# Antibody Fv replacements against FtcR

The target was the response regulatory domain of the flagellar transcriptional regulator FtcR from Brucella abortus.

Target sequence: MIVVVDDRDMVTEGYSSWFGREGITTTGFTPTDFDEWVESVPEQDIMAIEAFLIGECADQHRLPARIRERCKAPVIAVNDRPSLEHTLELFQSGVDDVVRKPVHVREILARINAIR

Starting Fv (heavy chain H:, light chain L:, each numbered sequentially): VH: EVQLLESGGGLVQPGGSLRLSCAASGFTFDGRAASWVRQAPGKGLEWVSSIYQNGALTYYADSVKGRFTISRDNSKNTLYLQMNSLRAEDTAVYYCARHVEGEDGTYWFDLVWGQGTTVTVSS VL: QAVLTQPASLSASPGASASLTCTLRSGLNASRIYVYWYQQKPGSPPQYLLRYRNDDRKQQGSGVPSRFSGSKDASANAGILLISGLQSEDEADYYCMILHNGGRVFGGGTKLTVL

Predicted structure:
Amino acid sequence: MIVVVDDRDMVTEGYSSWFGREGITTTGFTPTDFDEWVESVPEQDIMAIEAFLIGECADQHRLPARIRERCKAPVIAVNDRPSLEHTLELFQSGVDDVVRKPVHVREILARINAIR
Amino acid sequence: EVQLLESGGGLVQPGGSLRLSCAASGFTFDGRAASWVRQAPGKGLEWVSSIYQNGALTYYADSVKGRFTISRDNSKNTLYLQMNSLRAEDTAVYYCARHVEGEDGTYWFDLVWGQGTTVTVSS
Amino acid sequence: QAVLTQPASLSASPGASASLTCTLRSGLNASRIYVYWYQQKPGSPPQYLLRYRNDDRKQQGSGVPSRFSGSKDASANAGILLISGLQSEDEADYYCMILHNGGRVFGGGTKLTVL
Repeated sequence: MIVVVDDRDMVTEGYSSWFGREGITTTGFTPTDFDEWVESVPEQDIMAIEAFLIGECADQHRLPARIRERCKAPVIAVNDRPSLEHTLELFQSGVDDVVRKPVHVREILARINAIR
Repeated sequence: EVQLLESGGGLVQPGGSLRLSCAASGFTFDGRAASWVRQAPGKGLEWVSSIYQNGALTYYADSVKGRFTISRDNSKNTLYLQMNSLRAEDTAVYYCARHVEGEDGTYWFDLVWGQGTTVTVSS
Repeated sequence: QAVLTQPASLSASPGASASLTCTLRSGLNASRIYVYWYQQKPGSPPQYLLRYRNDDRKQQGSGVPSRFSGSKDASANAGILLISGLQSEDEADYYCMILHNGGRVFGGGTKLTVL
């Protein structure tokens, strides 16, 4: 399962559709729901997560550290607004990789596998 | 303004079933987390169940696991709790609750609670 | 062993401060998690007050006066709700809660009396 955090329902639904075609289940969260869920999720369930995708959302920079407190799964930022400064801030937040849209879900999967 | 209205409570015999409903206004359940919390007469709060993101993730208290099912119907903007094999200890006021985002796009946790619906399980 | 333990009652005078404790069982570390606090007045549903993990990770509920605050007592493995400048309307039941094992766990509640 891949977890997606983004403020936009259209984005999280889009990932569910595209990863579903590759036989991969996704679960989308707003940042608010994610902050609660990641604190409460049972150890067995969080250890089964293959990767976290972080899109445009409130508290984006705090999410990598939050995830690292619970597991070692890859954390990838998916960036809608390409700027060098924003990309550097995302890496400083502790993500494993930053990808720029447009990006195919097969590329995202390859990057996940390269990190794992 | 967000409002939650619980309904479907009543008197039921042990072993019976009820379905609780929580209708939302000023808010859409689709894609949002929600919970059921109960309070037995003269007792404290007890979490019952939570649903995250389109029902892909559901969680239950051990006391209700296997007997209760949380769900929602997005066409009716309504959260449900299907309660089967009811027991006397399930007697309580049942509250529907959900999170609220800040109006300025800031990120908060705040739970909005309904007024509750009463379930009485008695012979 | 209860997951969260709260004293059943506490009394304090108007204008004084009250310190409500929420003790986690051994095996849990209060310093690493949010402790959530709720107020419930007779005949009403609970109301969210605040959550507190540490000074960098805390949130006050909308419209909750600043005289309500959270803290931790690491030596007691406890979350603390501090209420300063007690007013008669602060007389209520107070519940702590933590997120645990895919759900929420509430304490037994503390009845605060303002005399």

All structures and effects reported here came from a computed assessment of the interface, not from measurement.

Trial 1. The replacements were H:Tyr59 to Pro, H:Phe109 to Arg and L:Leu99 to Tyr. The tyrosine had contacted target Trp37 and Pro42, the phenylalanine Thr32 and Glu36, and the leucine Glu36, Glu39 and Ser40. Prediction placed the variant below the incumbent, the starting design. No reliable binding geometry emerged, leaving the cause unclear.

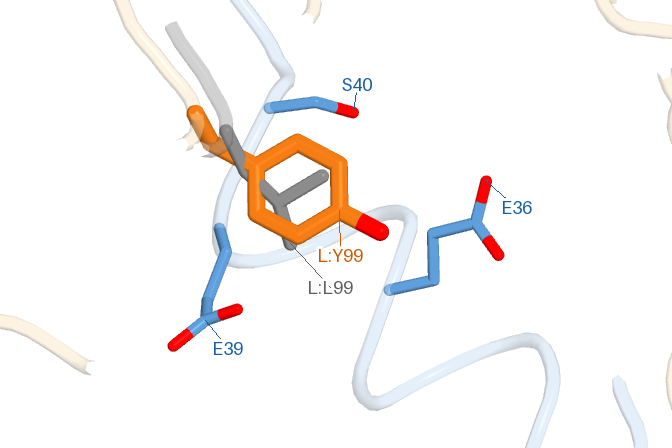
L:Leu99 to Tyr beside target Glu36, Glu39 and Ser40, with the old side chain gray, the new orange and the target blue. Each close-up shows one of several predicted models, with close polar atoms joined by dashes; the text follows the consensus of the predictions, so the two can differ.

Trial 2. This trial changed H:Tyr52 to Asn, L:His100 to Gln and L:Gly102 to Arg. The tyrosine had rested against target Phe29 and Trp37, while the histidine grazed target Ser40 and the glycine bonded to it backbone to backbone. The predicted effect was to reduce binding. The complex could not be modelled with confidence, so no single replacement could be blamed.

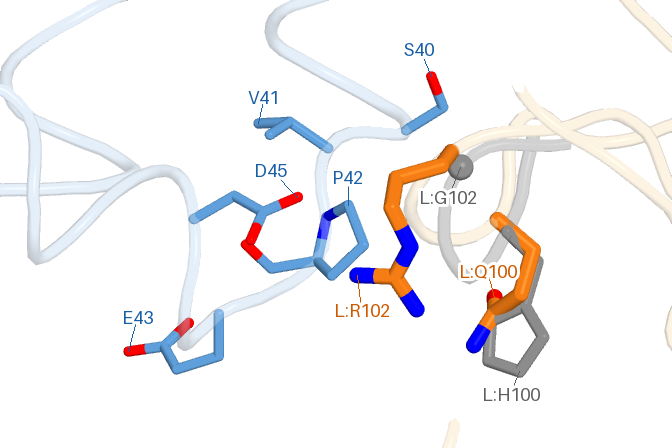
L:Gly102 to Arg and L:His100 to Gln, overlaid on the incumbent's pose near target Ser40 and Pro42.

Trial 3. The replacement was H:Gly55 to Arg, at a position without lasting target contact. The computed consequence was a gain, and the variant became the incumbent. The arginine found no steady partner either, so contacts did not explain the result.

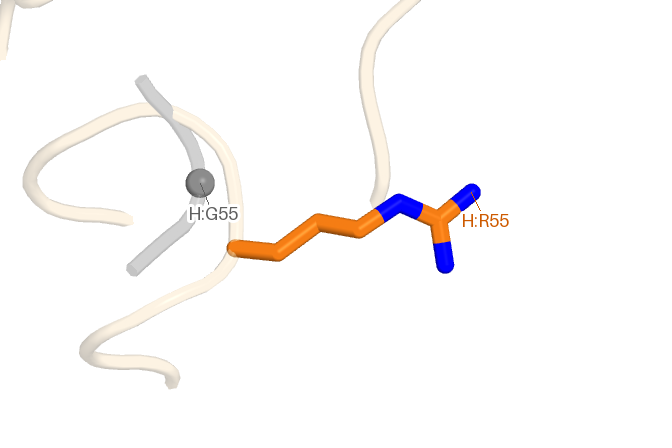
H:Gly55 to Arg, with no target residue close enough to draw.

Trial 4. Changing H:Tyr52 to Phe removed the hydroxyl from the ring lying against target Phe29 and Trp37. Modelling put the variant far below the incumbent and gave no dependable pose. The hydroxyl apparently mattered, although the incumbent's contacts did not show why.

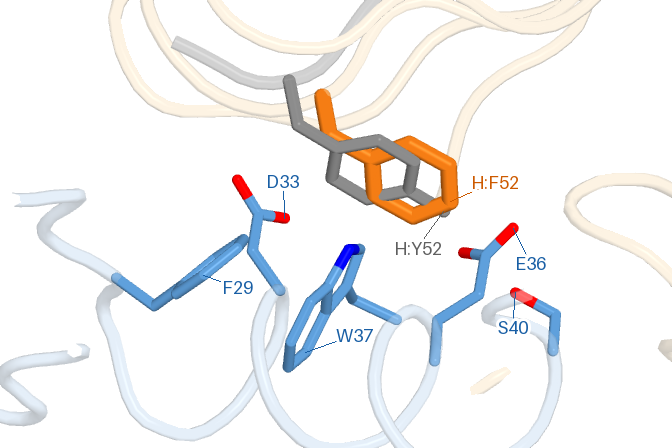
H:Tyr52 to Phe near target Phe29, Trp37 and Ser40.

Trial 5. This trial combined H:Asp30 to Lys, H:Ala33 to Asn and L:Arg57 to Glu. The aspartate had lacked a partner, the alanine had touched target Asp33 and bonded to it through its own backbone, and the arginine had sat near target Arg62 and Arg66. Predicted binding improved, and all three were kept. H:Lys30 formed a salt bridge with target Glu13, H:Asn33 added hydrogen bonds to target Glu36 and the Asp33 backbone, and L:Glu57 brushed target Arg66. Elsewhere, H:Arg32 paired with target Asp33 and H:Tyr52 bonded to target Ser40, while H:Tyr59 left target Trp37. Better charge matching and added hydrogen bonds probably shared the credit.

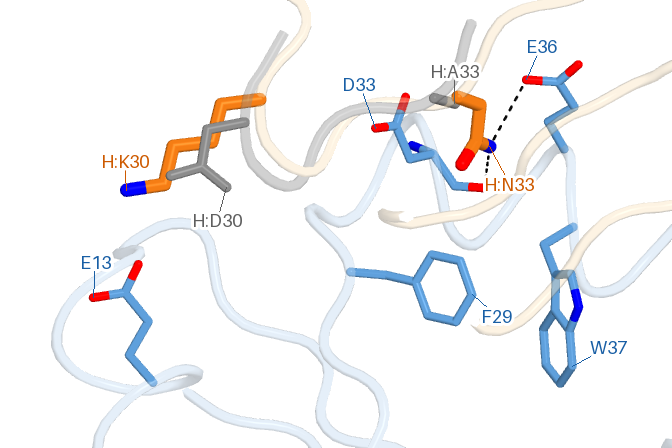
H:Ala33 to Asn and H:Asp30 to Lys near target Glu13, Asp33 and Glu36.

Trial 6. Changing H:Asn33 to Asp altered the residue hydrogen-bonded to target Asp33 and Glu36. The predicted consequence for complex formation was a large loss. No trustworthy pose remained, plausibly because a hydrogen-bond donor had become a negative charge beside two target carboxylates.

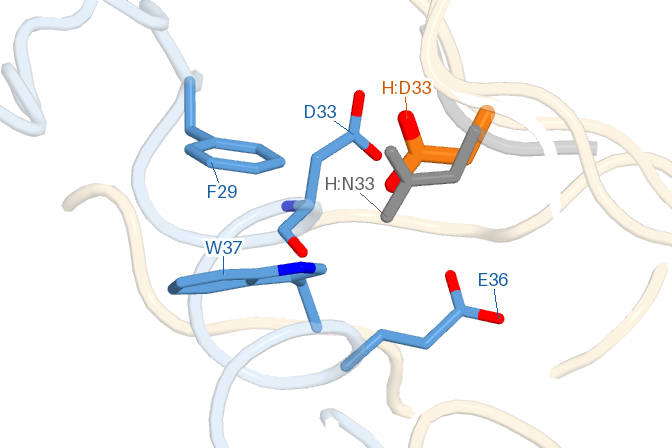
H:Asn33 to Asp, overlaid on the incumbent's pose beside target Asp33 and Glu36.

Trial 7. The replacements were H:Gln53 to Gly, H:Asn54 to Thr and H:Asp104 to Ser. Only the glutamine had steadily engaged the target, touching Thr27 and Gly28 and bonding to the latter's backbone. Prediction placed the variant far above the incumbent, which it succeeded. H:Thr54 now made two hydrogen bonds to the target Gly28 backbone, while H:Gly53 skimmed that strand and H:Ser104 stayed free. H:Arg55 settled against target Thr25 and Thr27, and H:Leu57 reached target Met1. The loop probably fitted the strand more closely, though no replacement was tested alone.

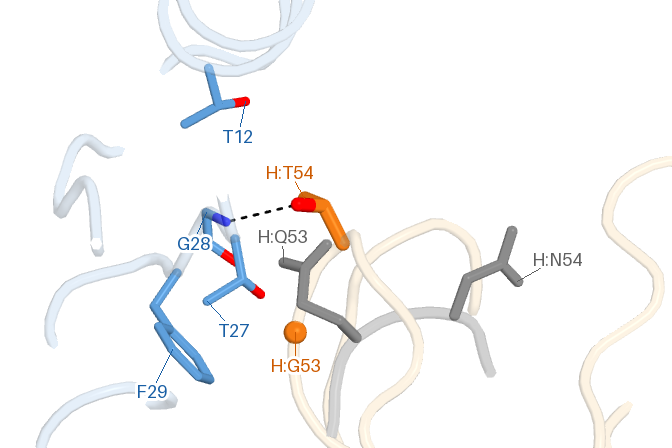
H:Gln53 to Gly and H:Asn54 to Thr beside target Thr27, Gly28 and Phe29.

Trial 8. This trial changed H:Tyr59 to Trp, L:Asn101 to Gln and L:Gly102 to Ser. The tyrosine had touched target Pro42 and bonded to Asp45, and both light-chain residues had made backbone bonds to target Ser40. The variant greatly reduced predicted binding. H:Trp59 and L:Gln101 both leaned on target Pro42, but all three hydrogen bonds disappeared, suggesting that bulk could not substitute for them.

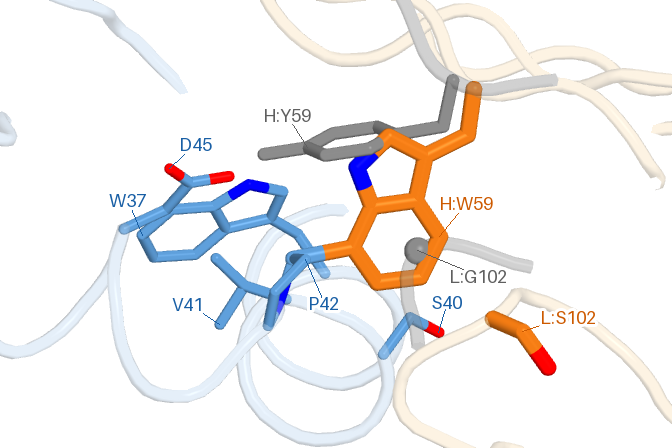
H:Tyr59 to Trp and L:Gly102 to Ser around target Ser40, Pro42 and Asp45.

Trial 9. The variant carried H:Asn33 to Lys, H:Tyr52 to Leu and L:His100 to Gln. The asparagine had bonded to target Asp33 and Glu36. The tyrosine had covered target Phe29, Glu36 and Trp37 and bonded to Ser40, which the histidine grazed. The computed result was a large loss. H:Lys33 formed a salt bridge with target Glu36, but this apparently did not offset losing the bonds to the target's Asp33 backbone and Ser40.

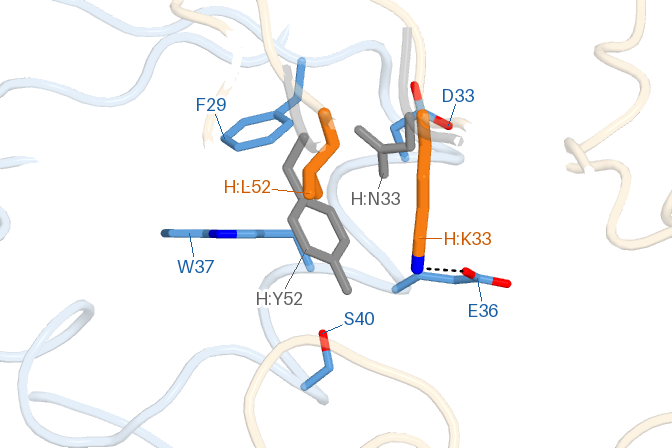
H:Asn33 to Lys and H:Tyr52 to Leu near target Asp33, Glu36 and Trp37.

Trial 10. The replacements were H:Glu101 to Leu, H:Tyr107 to Phe and H:Phe109 to Ile. All three original residues had met target Thr32, the glutamate with a hydrogen bond and the tyrosine only lightly. Modelling placed the variant about level with the incumbent, which stayed. H:Phe107 lay against target Thr32, Asp35 and Asp59 while the other two loosened, so the changes may have cancelled.

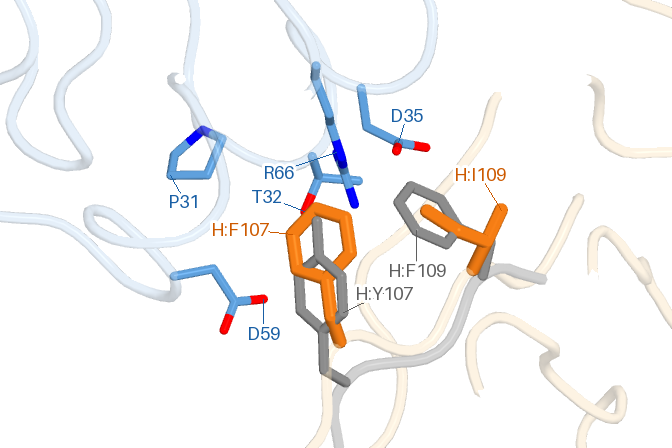
H:Tyr107 to Phe and H:Phe109 to Ile near target Thr32, Asp35 and Asp59.

Trial 11. Changing H:Asn33 to Leu swapped the amide bonded to target Asp33 and Glu36 for a hydrocarbon of similar size. This reduced predicted binding. Leucine touched both residues but kept only the bond made by its own backbone, suggesting that filling the space was insufficient.

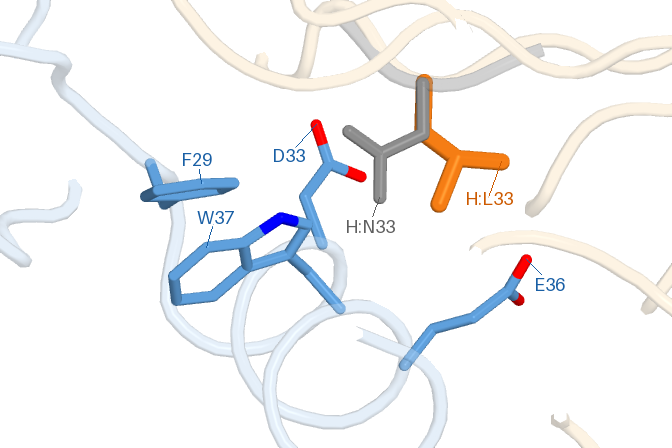
H:Asn33 to Leu beside target Asp33 and Glu36.

Trial 12. Changing H:Asn33 to Gly removed the side chain facing target Asp33 and Glu36. The modelled consequence was a loss. Only the glycine's backbone bond to target Asp33 remained, again pointing to the amide's value. As with lysine and leucine here, H:Arg32 switched from target Asp33 to Asp9.

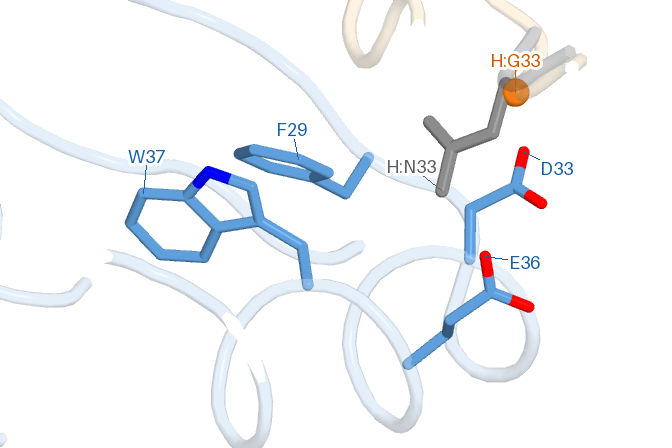
H:Asn33 to Gly beside target Asp33 and Glu36.

Trial 13. This trial combined H:Tyr59 to Phe, H:Phe109 to Gln and L:Gly102 to Ser. The tyrosine had contacted target Pro42 and Asp45, the phenylalanine Thr32, and the glycine Ser40. Prediction put the variant below the incumbent. L:Ser102 kept the backbone bond, but H:Phe59 could not bond to target Asp45, H:Gln109 lost contact, and H:Tyr52 lost its bond to target Ser40. Any of these losses may have contributed.

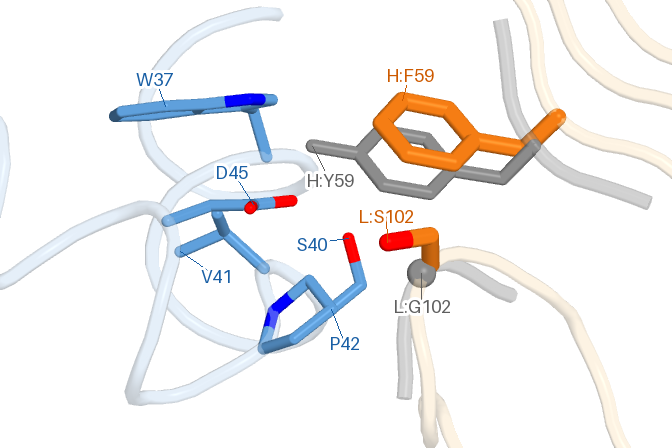
L:Gly102 to Ser and H:Tyr59 to Phe near target Ser40, Pro42 and Asp45.

Trial 14. The replacements were H:Tyr52 to Ser, H:Arg55 to Thr and L:Tyr34 to Leu. H:Tyr52 had engaged target Phe29, Glu36, Trp37 and Ser40, the arginine Thr25 and Thr27, and L:Tyr34 target Glu39. The expected effect was weaker binding. H:Thr55 gained hydrogen bonds to target Thr27, but the other two scarcely reached the target, and L:Arg51 lost its salt bridge to target Asp35. Losing two aromatic rings probably outweighed the new bonds.

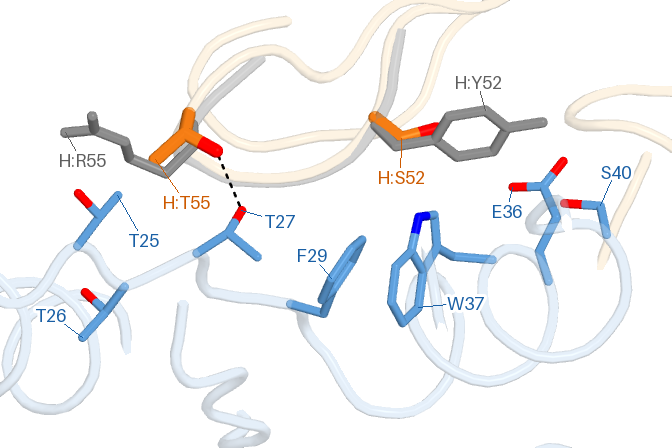
H:Arg55 to Thr and H:Tyr52 to Ser near target Thr27, Phe29 and Trp37.

The best design was that of trial 7, predicted to bind far better than the start, with a confidently modelled interface. It carried H:Lys30, H:Asn33, H:Gly53, H:Thr54, H:Arg55, H:Ser104 and L:Glu57.

Final sequence: VH: EVQLLESGGGLVQPGGSLRLSCAASGFTFKGRNASWVRQAPGKGLEWVSSIYGTRALTYYADSVKGRFTISRDNSKNTLYLQMNSLRAEDTAVYYCARHVEGESGTYWFDLVWGQGTTVTVSS VL: QAVLTQPASLSASPGASASLTCTLRSGLNASRIYVYWYQQKPGSPPQYLLRYRNDDEKQQGSGVPSRFSGSKDASANAGILLISGLQSEDEADYYCMILHNGGRVFGGGTKLTVL

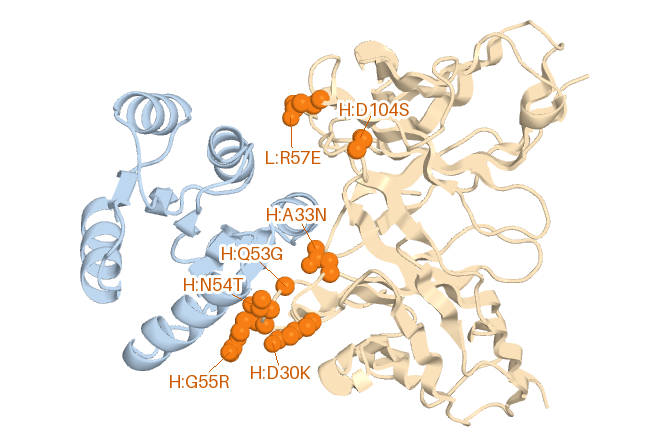
The final complex, target pale blue and binder pale orange, with side chains differing from the start as orange spheres.

The predictions favored hydrogen-bond donors and positive charges facing the target's acidic helix from Thr32 to Ser40. H:Arg32 and H:Arg98 paired with target Asp33, L:Arg51 with Asp35, and L:Arg104 with Glu36. Single replacements most clearly supported a neutral amide at H:33, a tyrosine with its hydroxyl at H:52, and arginine over glycine at H:55. Grouped replacements suggested H:Gly53 and H:Thr54 along the target's Gly28 strand, H:Lys30 opposite its Glu13, tyrosines at H:59 and L:34, and intact backbone bonds from L:101 and L:102 to its Ser40. The predictions argued against acidic, hydrophobic or absent side chains at H:33, any tested trimming of H:Tyr52 and, more tentatively, a positive charge at L:57 beside the target's arginines.